# Substitutions in a nanobody against a Minwuia histidine phosphatase family protein

The target is a histidine phosphatase family protein from unclassified Minwuia.

Target sequence: MRITMLRHGRTAWNAERRIQGRTDIPLSDTGRQALEGLRLAPAQDAEVWISSPLTRATETARILSGSRPHTTDARLMEMNFGDWEGHTHADLIAADPAGMRRSEARGIHMRPPGGETPAEVATRLLDFLSSREESALVLVSHKGVIRAALARASGWDMTSDPPFAIKWHMAQTFLFDDGRLRIDRLNIPLVAA

Starting nanobody, numbered sequentially along the chain: QVQLQESGGGLVQPGGSLRLSCAASGLISPINFMSWYRQAPGKERELVATTLSDSGLTQYADSVKGRFTISRDNAKNTVSLQMNSLKPEDTAVYYCNLLGWPGGGRYAYWGQGTQVTVSS

This is the structural model for those sequences.
């Protein structure tokens, strides 16, 4: 199965560097405008589009699919950041520098209070993929889900920077076979509609 | 423990080519990155190219795209860097790096480096 993953468009909280998680923040006007007139290149497109049910993802799917039908699945929602939602990373560091350092050192097992870990996000993503039979899918999701996918596919434990770069406005592709996720291609530009 | 053995550095004229090689031995996770970094005098060490064992994913620094090619032999845990159209600014010590997670712990191993000098 070939999977194309897209991150949702920009929100006001992205501009403010606030952690969004499960908080349902819509696309900003500039975020929506930046997506209009863009699409996936044909090689990364597919008949079936599925998005996170969060508004920023469903609207991104509507725009980039050219208003083709799409469905939602809760397993594609952003990582639950619990008590960190609404705060900036800088504020959390300023409030407890040593505690934040300890949390980050846990990598894929880091759990914001009342939230979930990247490892748990990867598990629910693989559960979703295992329930599908399509030869190709387009998924509109979130940075936390794509990071969890990259970690699961590469063995990256998220305790340090990986030796690859991600352009979050571009498409990332994966292969899924026999319960195993592999990275295919990274940083594929969107094209003009 | 992992050991990295680099070869292929040397002196070359601008426009010339070199091929670097790095062989990894020891306990190596099946999924790992093998990478080339370089450090020019007075500069910080920078990533040049990387490859993932599982997918064959490659990435390159913008300054070397189209001129350098990383390739990998997973059976031998060997990575190579073919460097074409070499420029004086490519002069550096080139380091092989292995990044992996055998048994759940993070491991980062470095070679001792090989000098590449591009000079007329």
């Amino acid at each position: 199965m070939r999977i194309t993953m897209l991150r949702h468009g920009r929100t006001a909280w992205n501009a403010e560097r606030r952690i969004q998680g499960r908080t349902d923040i819509p696309l900003s006007d500039t975020g929506r405008q930046a997506l209009e007139g863009l699409r996936l290149a044909p090689a990364q497109d597919a008949e079936v589009w599925i998005s996170s049910p969060l508004t920023r993802a469903t609207e991104t799917a509507r725009i980039l699919s050219g208003s083709r039908p799409h469905t939602t699945d809760a397993r594609l929602m952003e990582m639950n950041f619990g008590d960190w939602e609404g705060h900036t990373h800088a504020d959390l560091i300023a409030a407890d520098p040593a505690g934040m350092r300890r949390s980050e050192a846990r990598g894929i097992h880091m759990r914001p209070p009342g939230g979930e870990t990247p490892a748990e996000v990867a598990t629910r993503l693989l559960d979703f993929l295992s329930s599908r039979e399509e030869s190709a899918l387009v998924l509109v999701s979130h940075k936390g889900v794509i990071r969890a996918a990259l970690a699961r596919a590469s063995g990256w434990d998220m305790t340090s920077d990986p030796p690859f770069a991600i352009k979050w406005h571009m498409a990332q592709t994966f292969l899924f076979d026999d319960g195993r996720l592999r990275i295919d291609r990274l940083n594929i530009p969107l094209v003009a509609a | 423990q992992v050991q990295l053995q680099e070869s292929g550095g040397g002196l070359v004229q601008p426009g010339g080519s070199l091929r670097l090689s790095c062989a990894a031995s020891g306990l190596i996770s099946p999924i790992n990155f093998m990478s080339w970094y370089r450090q020019a005098p007075g500069k910080e060490r920078e990533l040049v190219a990387t490859t993932l064992s599982d997918s064959g994913l490659t990435q390159y620094a913008d300054s070397v795209k189209g001129r350098f090619t990383i390739s990998r032999d997973n059976a031998k845990n060997t990575v190579s860097l073919q460097m074409n159209s070499l420029k004086p600014e490519d002069t550096a010590v080139y380091y092989c790096n292995l990044l992996g997670w055998p048994g759940g712990g993070r491991y980062a191993y470095w070679g001792q480096g090989t000098q590449v000098t591009v000079s007329s």

All structures and binding outcomes here come from computation, and none has been measured.

## Gln59→Phe

Gln59→Phe makes predicted binding much weaker. In the starting design, which is the first baseline, this CDR2 glutamine rests against target Phe164 and hydrogen-bonds to the backbone of target Ala165. The mutant has no reliable docking position. A phenyl ring cannot replace that bond, which may explain the loss, so Gln59 stays.

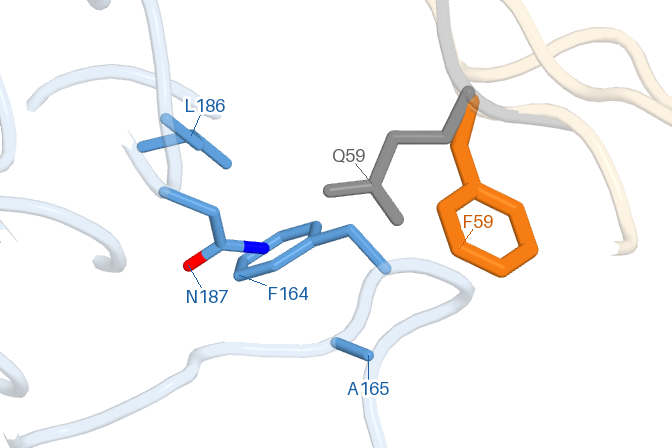
Gln59→Phe laid onto the baseline pose near target Phe164 and Ala165, with the old side chain gray, the new one orange and target residues blue. Here and below, any dashes link polar atoms that lie close in one sampled model; the text goes by what most predictions agree on, which may be fewer bonds.

## Trp101→Leu

The thing to know about Trp101→Leu is that it greatly weakens the predicted interaction. The CDR3 tryptophan lies along target loop residues Gly155, Trp156 and Asp157 and hydrogen-bonds to Asp157. With leucine, the binder cannot be placed with confidence. The loop probably needs the indole's broad face, its hydrogen-bond donor or both, and the tryptophan is kept.

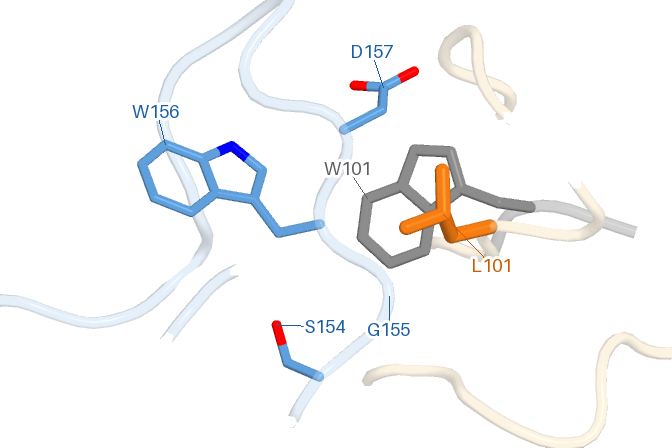
Trp101→Leu laid onto the baseline pose beside target Gly155, Trp156 and Asp157.

## Gly56→Pro

With Gly56→Pro, the binder is expected to bind more tightly. The CDR2 glycine makes no lasting contact, whereas the proline ring sits against Asp184 on a target strand. Proline adds contact surface and restricts the backbone, and either could help. This mutant becomes the baseline.

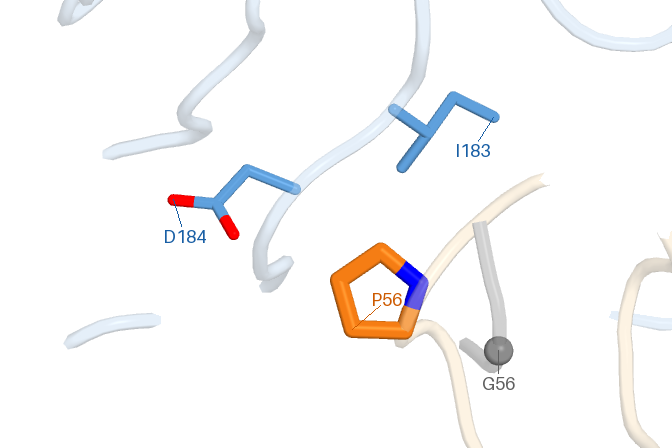
Gly56→Pro beside target Ile183 and Asp184.

## Ile31→Pro

Relative to the baseline, predicted binding deteriorates sharply with Ile31→Pro. The CDR1 isoleucine leans on Ser154 in a target helix. Proline loses this contact, and the hydrogen bond from binder Arg106 to target Ser160 also disappears. The ring may be too short to reach, or it may bend CDR1 unfavorably. Ile31 is retained.

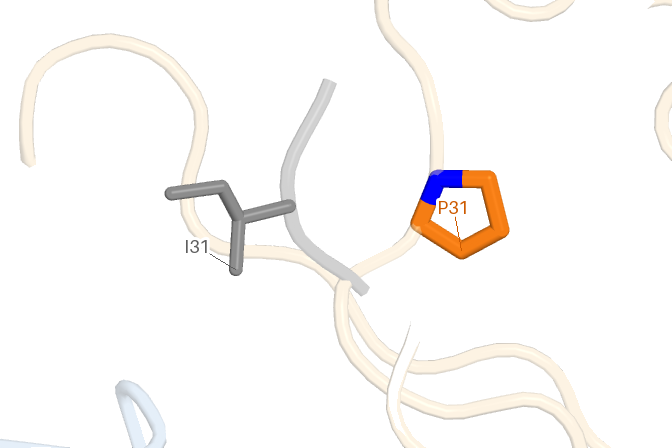
Ile31→Pro with the baseline binder laid onto the new pose, and no target residue close enough to draw.

## Leu57→Phe

Leu57→Phe seems to help predicted binding. The CDR2 leucine touches target Ile183 and Leu186, and phenylalanine keeps both while also reaching target Phe164. The larger ring appears to span this hydrophobic patch more fully.

Neighboring binder residues gain contacts too: Leu52 meets target Ile183, Pro56 meets target Leu175, and the Asp54 backbone hydrogen-bonds to target Arg180. The baseline now carries Gly56→Pro + Leu57→Phe.

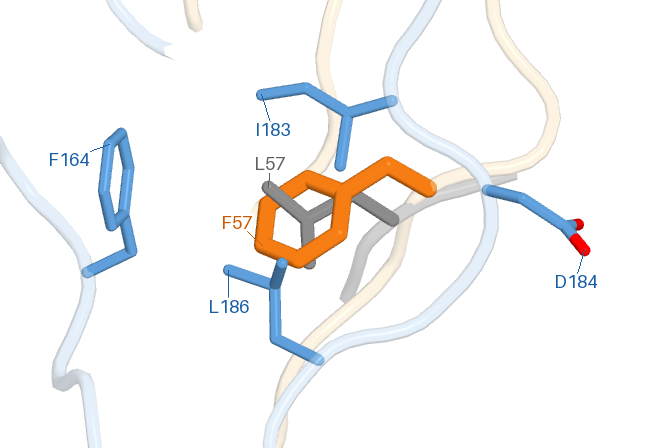
Leu57→Phe among target Phe164, Ile183, Asp184 and Leu186.

## Ala108→Asp

Ala108→Asp is expected to weaken binding. Neither side chain at this CDR3 position holds a contact with the target. Elsewhere, binder Asp54 loses its backbone hydrogen bond and close packing with target Arg180. The new charge may act indirectly through the binder's conformation, but the contacts do not establish a cause. The alanine stays.

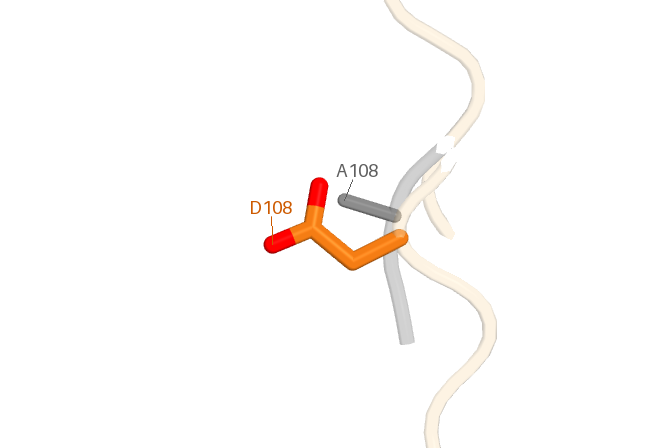
Ala108→Asp, with no target residue close enough to draw.

## Gly105→Tyr

Gly105→Tyr makes no appreciable difference to predicted binding. The CDR3 glycine only grazes target Asp157, and tyrosine finds no steady partner. Binder Asp54 gives up the same Arg180 contacts as in the previous mutant, so their loss alone is unlikely to explain that decline. The baseline is unchanged.

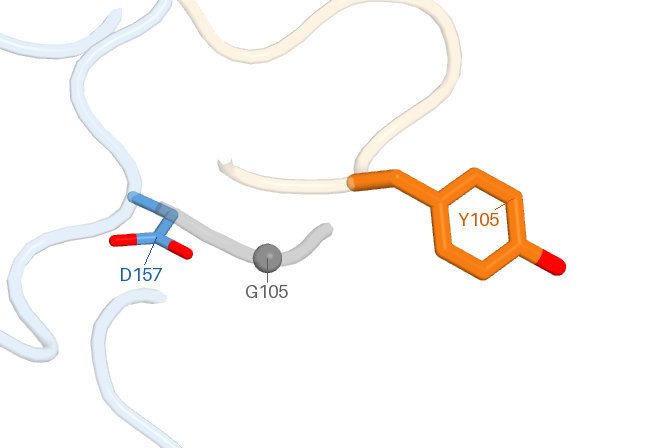
Gly105→Tyr near target Asp157.

## Gly104→Asp

Gly104→Asp leaves the predicted interaction essentially alone. This CDR3 glycine also just brushes target Asp157, and the new aspartate makes no persistent contact. It presumably stays far enough away to avoid repulsion between the two acids. The substitution is not carried forward.

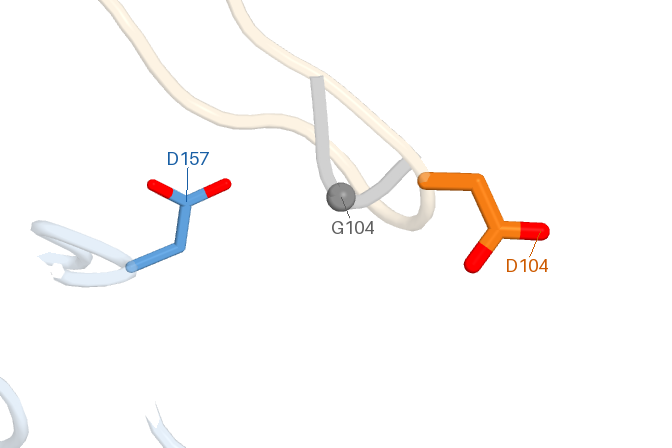
Gly104→Asp near target Asp157.

## Ser55→Asp

With Ser55→Asp, the binder is expected to bind far less tightly. The CDR2 serine hydrogen-bonds to the backbone of target Ile183, and the mutant does not settle into a credible complex. Aspartate is larger, cannot donate a hydrogen bond as a hydroxyl does, and would bring negative charge near target Asp184. Any of these could be responsible, and Ser55 remains.

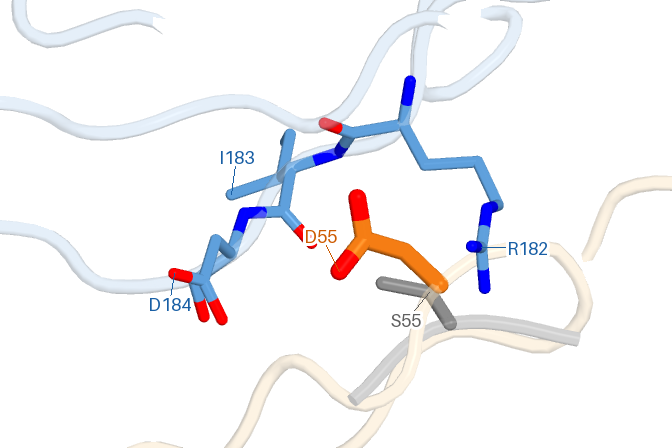
Ser55→Asp laid onto the baseline pose beside target Arg182, Ile183 and Asp184.

## Thr50→Ser

Against the baseline, predicted binding persists almost unchanged with Thr50→Ser. The CDR2 threonine has a marginal contact with target Pro163, which serine loses. Binder Gln59 shifts its hydrogen bond from the backbone of target Ala165 to that of Pro163. Binder Phe57 leaves target Phe164, and the backbone bond from binder Asp54 to target Arg180 goes.

Gln59 apparently can use either backbone partner, and Phe57's advantage may not rest on Phe164 alone. Thr50 is kept.

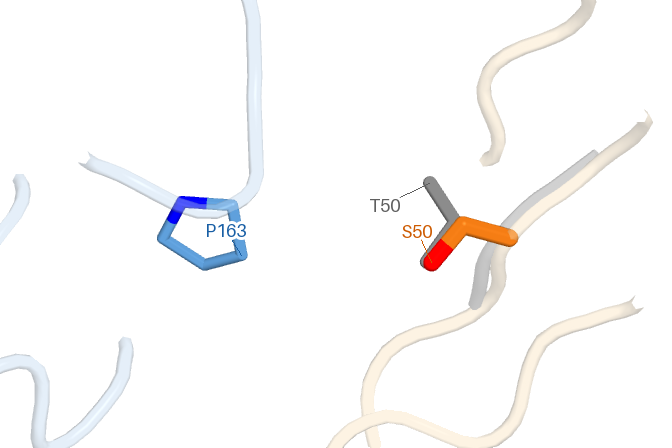
Thr50→Ser near target Pro163.

## Phe33→Leu

Phe33→Leu seems to hurt predicted binding severely. The CDR1 phenylalanine contacts target Ser154, Pro163 and Phe164, bridging the helix and the loop. No dependable binding mode emerges with leucine. Hydrophobicity alone appears insufficient here, perhaps because it takes a flat ring to fit against all these residues. The baseline keeps Phe33.

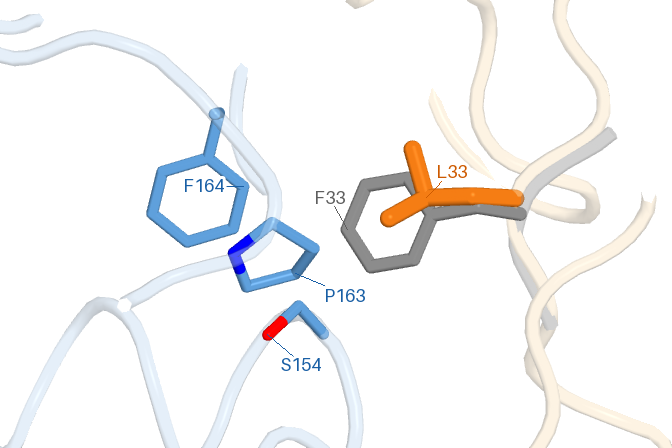
Phe33→Leu beside target Ser154, Pro163 and Phe164.

## Arg106→Ser

Arg106→Ser is expected to leave binding about as it is. The CDR3 arginine hydrogen-bonds to target Ser160, while serine only skims target Asp157, Thr159 and Ser160. Binder Trp101 switches its hydrogen bond from Asp157 to Ser160 and gains contact with target Pro162, and binder Asp54 loses its packing against target Arg180. The tryptophan's adjustment may compensate for the missing arginine. With no gain, Arg106 stays.

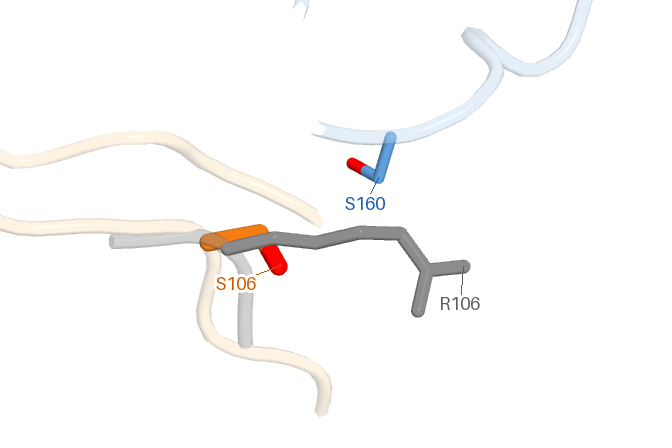
Arg106→Ser near target Ser160.

## Ile31→Arg

Ile31→Arg makes predicted binding weaker. Unlike proline, arginine preserves the contact with target Ser154, and it adds hydrogen bonds to the backbone of target Arg152 and Ala153. Binder Leu47 also gains contact with target Pro163.

However, the new positive charge lies close to target Arg180. Binder Leu52 loses target Ile183, and binder Asp54 loses its backbone bond to Arg180. Repulsion plausibly outweighs the added bonds, and isoleucine is again retained.

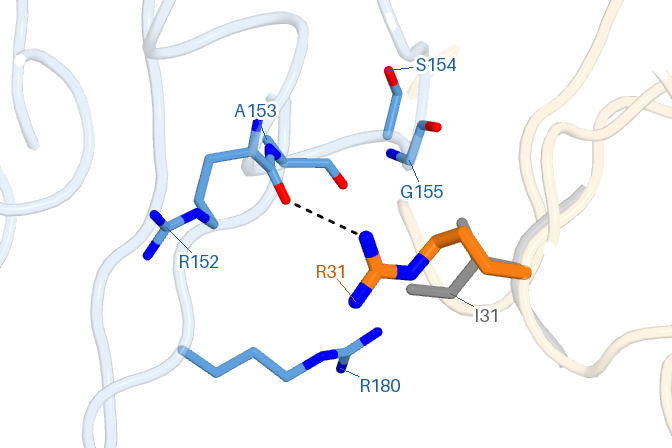
Ile31→Arg beside target Arg152, Ala153, Ser154 and Arg180.

## Phe33→Tyr

Phe33→Tyr greatly weakens the predicted interaction. It adds only a hydroxyl to the ring that meets target Ser154, Pro163 and Phe164, yet the mutant has no trustworthy placement. Together with the leucine result, this suggests a closely fitted nonpolar site that suits neither a smaller side chain nor a longer, polar-tipped one. Phe33 stays.

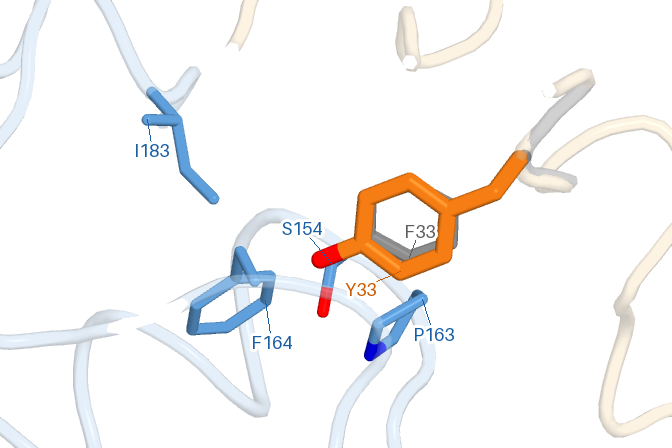
Phe33→Tyr laid onto the baseline pose among target Ser154, Pro163, Phe164 and Ile183.

## Leu52→Phe

With Leu52→Phe, the binder is expected to bind much less tightly. The CDR2 leucine touches target Ser154 and Ile183, but phenylalanine keeps only Ser154. Binder Ile31 also loses Ser154, and binder Asp54 loses its backbone bond and packing with target Arg180. The ring is probably too bulky here and displaces its neighbors, so the leucine is kept.

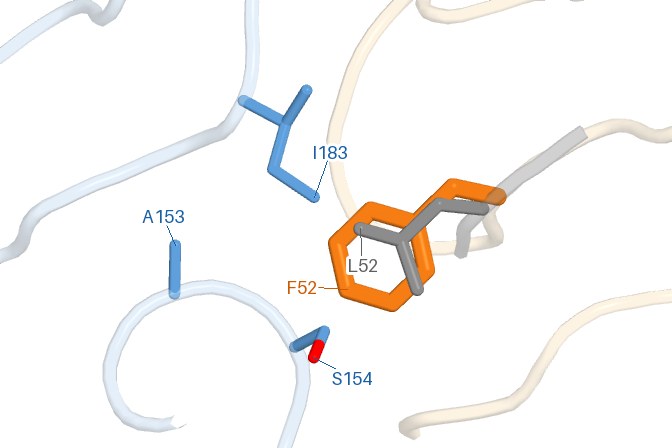
Leu52→Phe beside target Ala153, Ser154 and Ile183.

## Pro102→Ala

Relative to the baseline, predicted binding improves with Pro102→Ala. Neither residue at this CDR3 position steadily contacts the target. Binder Gln59 gains packing against target Ala165, while binder Asp54 loses its backbone bond to target Arg180. These changes do not clearly explain the gain, though removing the proline may let the neighboring Trp101 settle more comfortably. The substitution is carried forward.

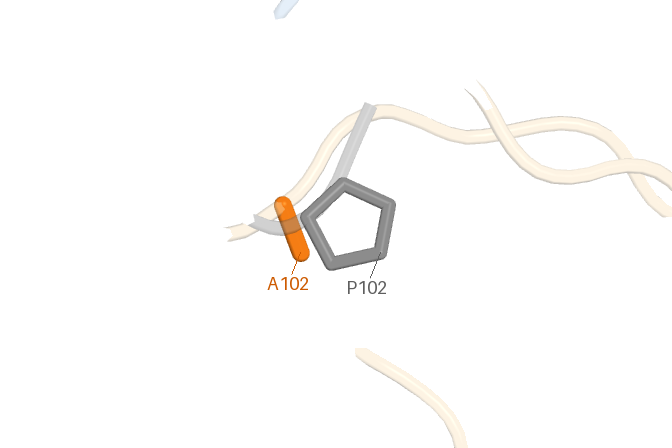
Pro102→Ala, with no target residue close enough to draw.

## The resulting design

The best design carries Gly56→Pro + Leu57→Phe + Pro102→Ala. It is predicted to bind far better than the starting nanobody, with a confidently modelled interface.

Final sequence: QVQLQESGGGLVQPGGSLRLSCAASGLISPINFMSWYRQAPGKERELVATTLSDSPFTQYADSVKGRFTISRDNAKNTVSLQMNSLKPEDTAVYYCNLLGWAGGGRYAYWGQGTQVTVSS

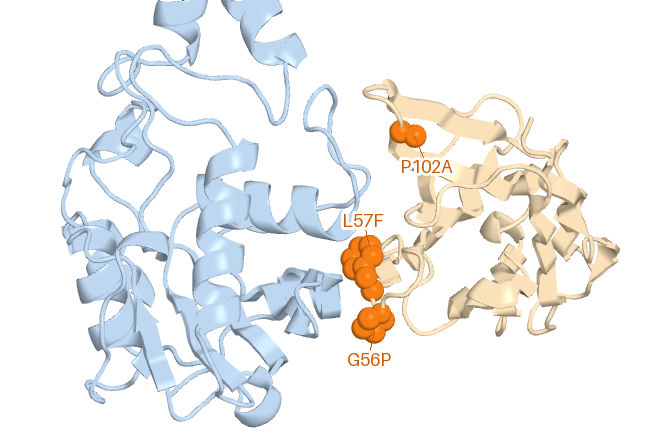
The whole final complex, with the target pale blue, the binder pale orange and the side chains that differ from the start as orange spheres.

## What this target wants from a binder

The predictions favor closely fitted hydrophobic side chains: binder Phe33 against target Ser154, Pro163 and Phe164, Ile31 against Ser154, and Leu52 between Ser154 and Ile183. Trp101 supplies a broad ring and a hydrogen bond to the target loop from Gly155 to Asp157. Along the target strand, the preference is for proline at binder position 56, against Leu175 and Asp184, and phenylalanine at 57, against Ile183, Leu186 and nearby Phe164.

They also favor neutral polar side chains that bond to the target backbone, with Ser55 at Ile183 and Gln59 at Ala165. Binder Asp54 forms a salt bridge with target Arg180, and binder Leu99 touches target Pro163, but neither is tested by substitution. In CDR3, alanine is preferred to proline at 102, while 104 to 106 tolerate the changes tried, as does CDR2 position 50.

The modelled liabilities are leucine or tyrosine at binder position 33, leucine at 101, phenylalanine at 52 or 59, aspartate at 55 or 108, and proline or arginine at 31. Extra hydrogen bonds do not appear to be worth placing a positive charge beside target Arg180.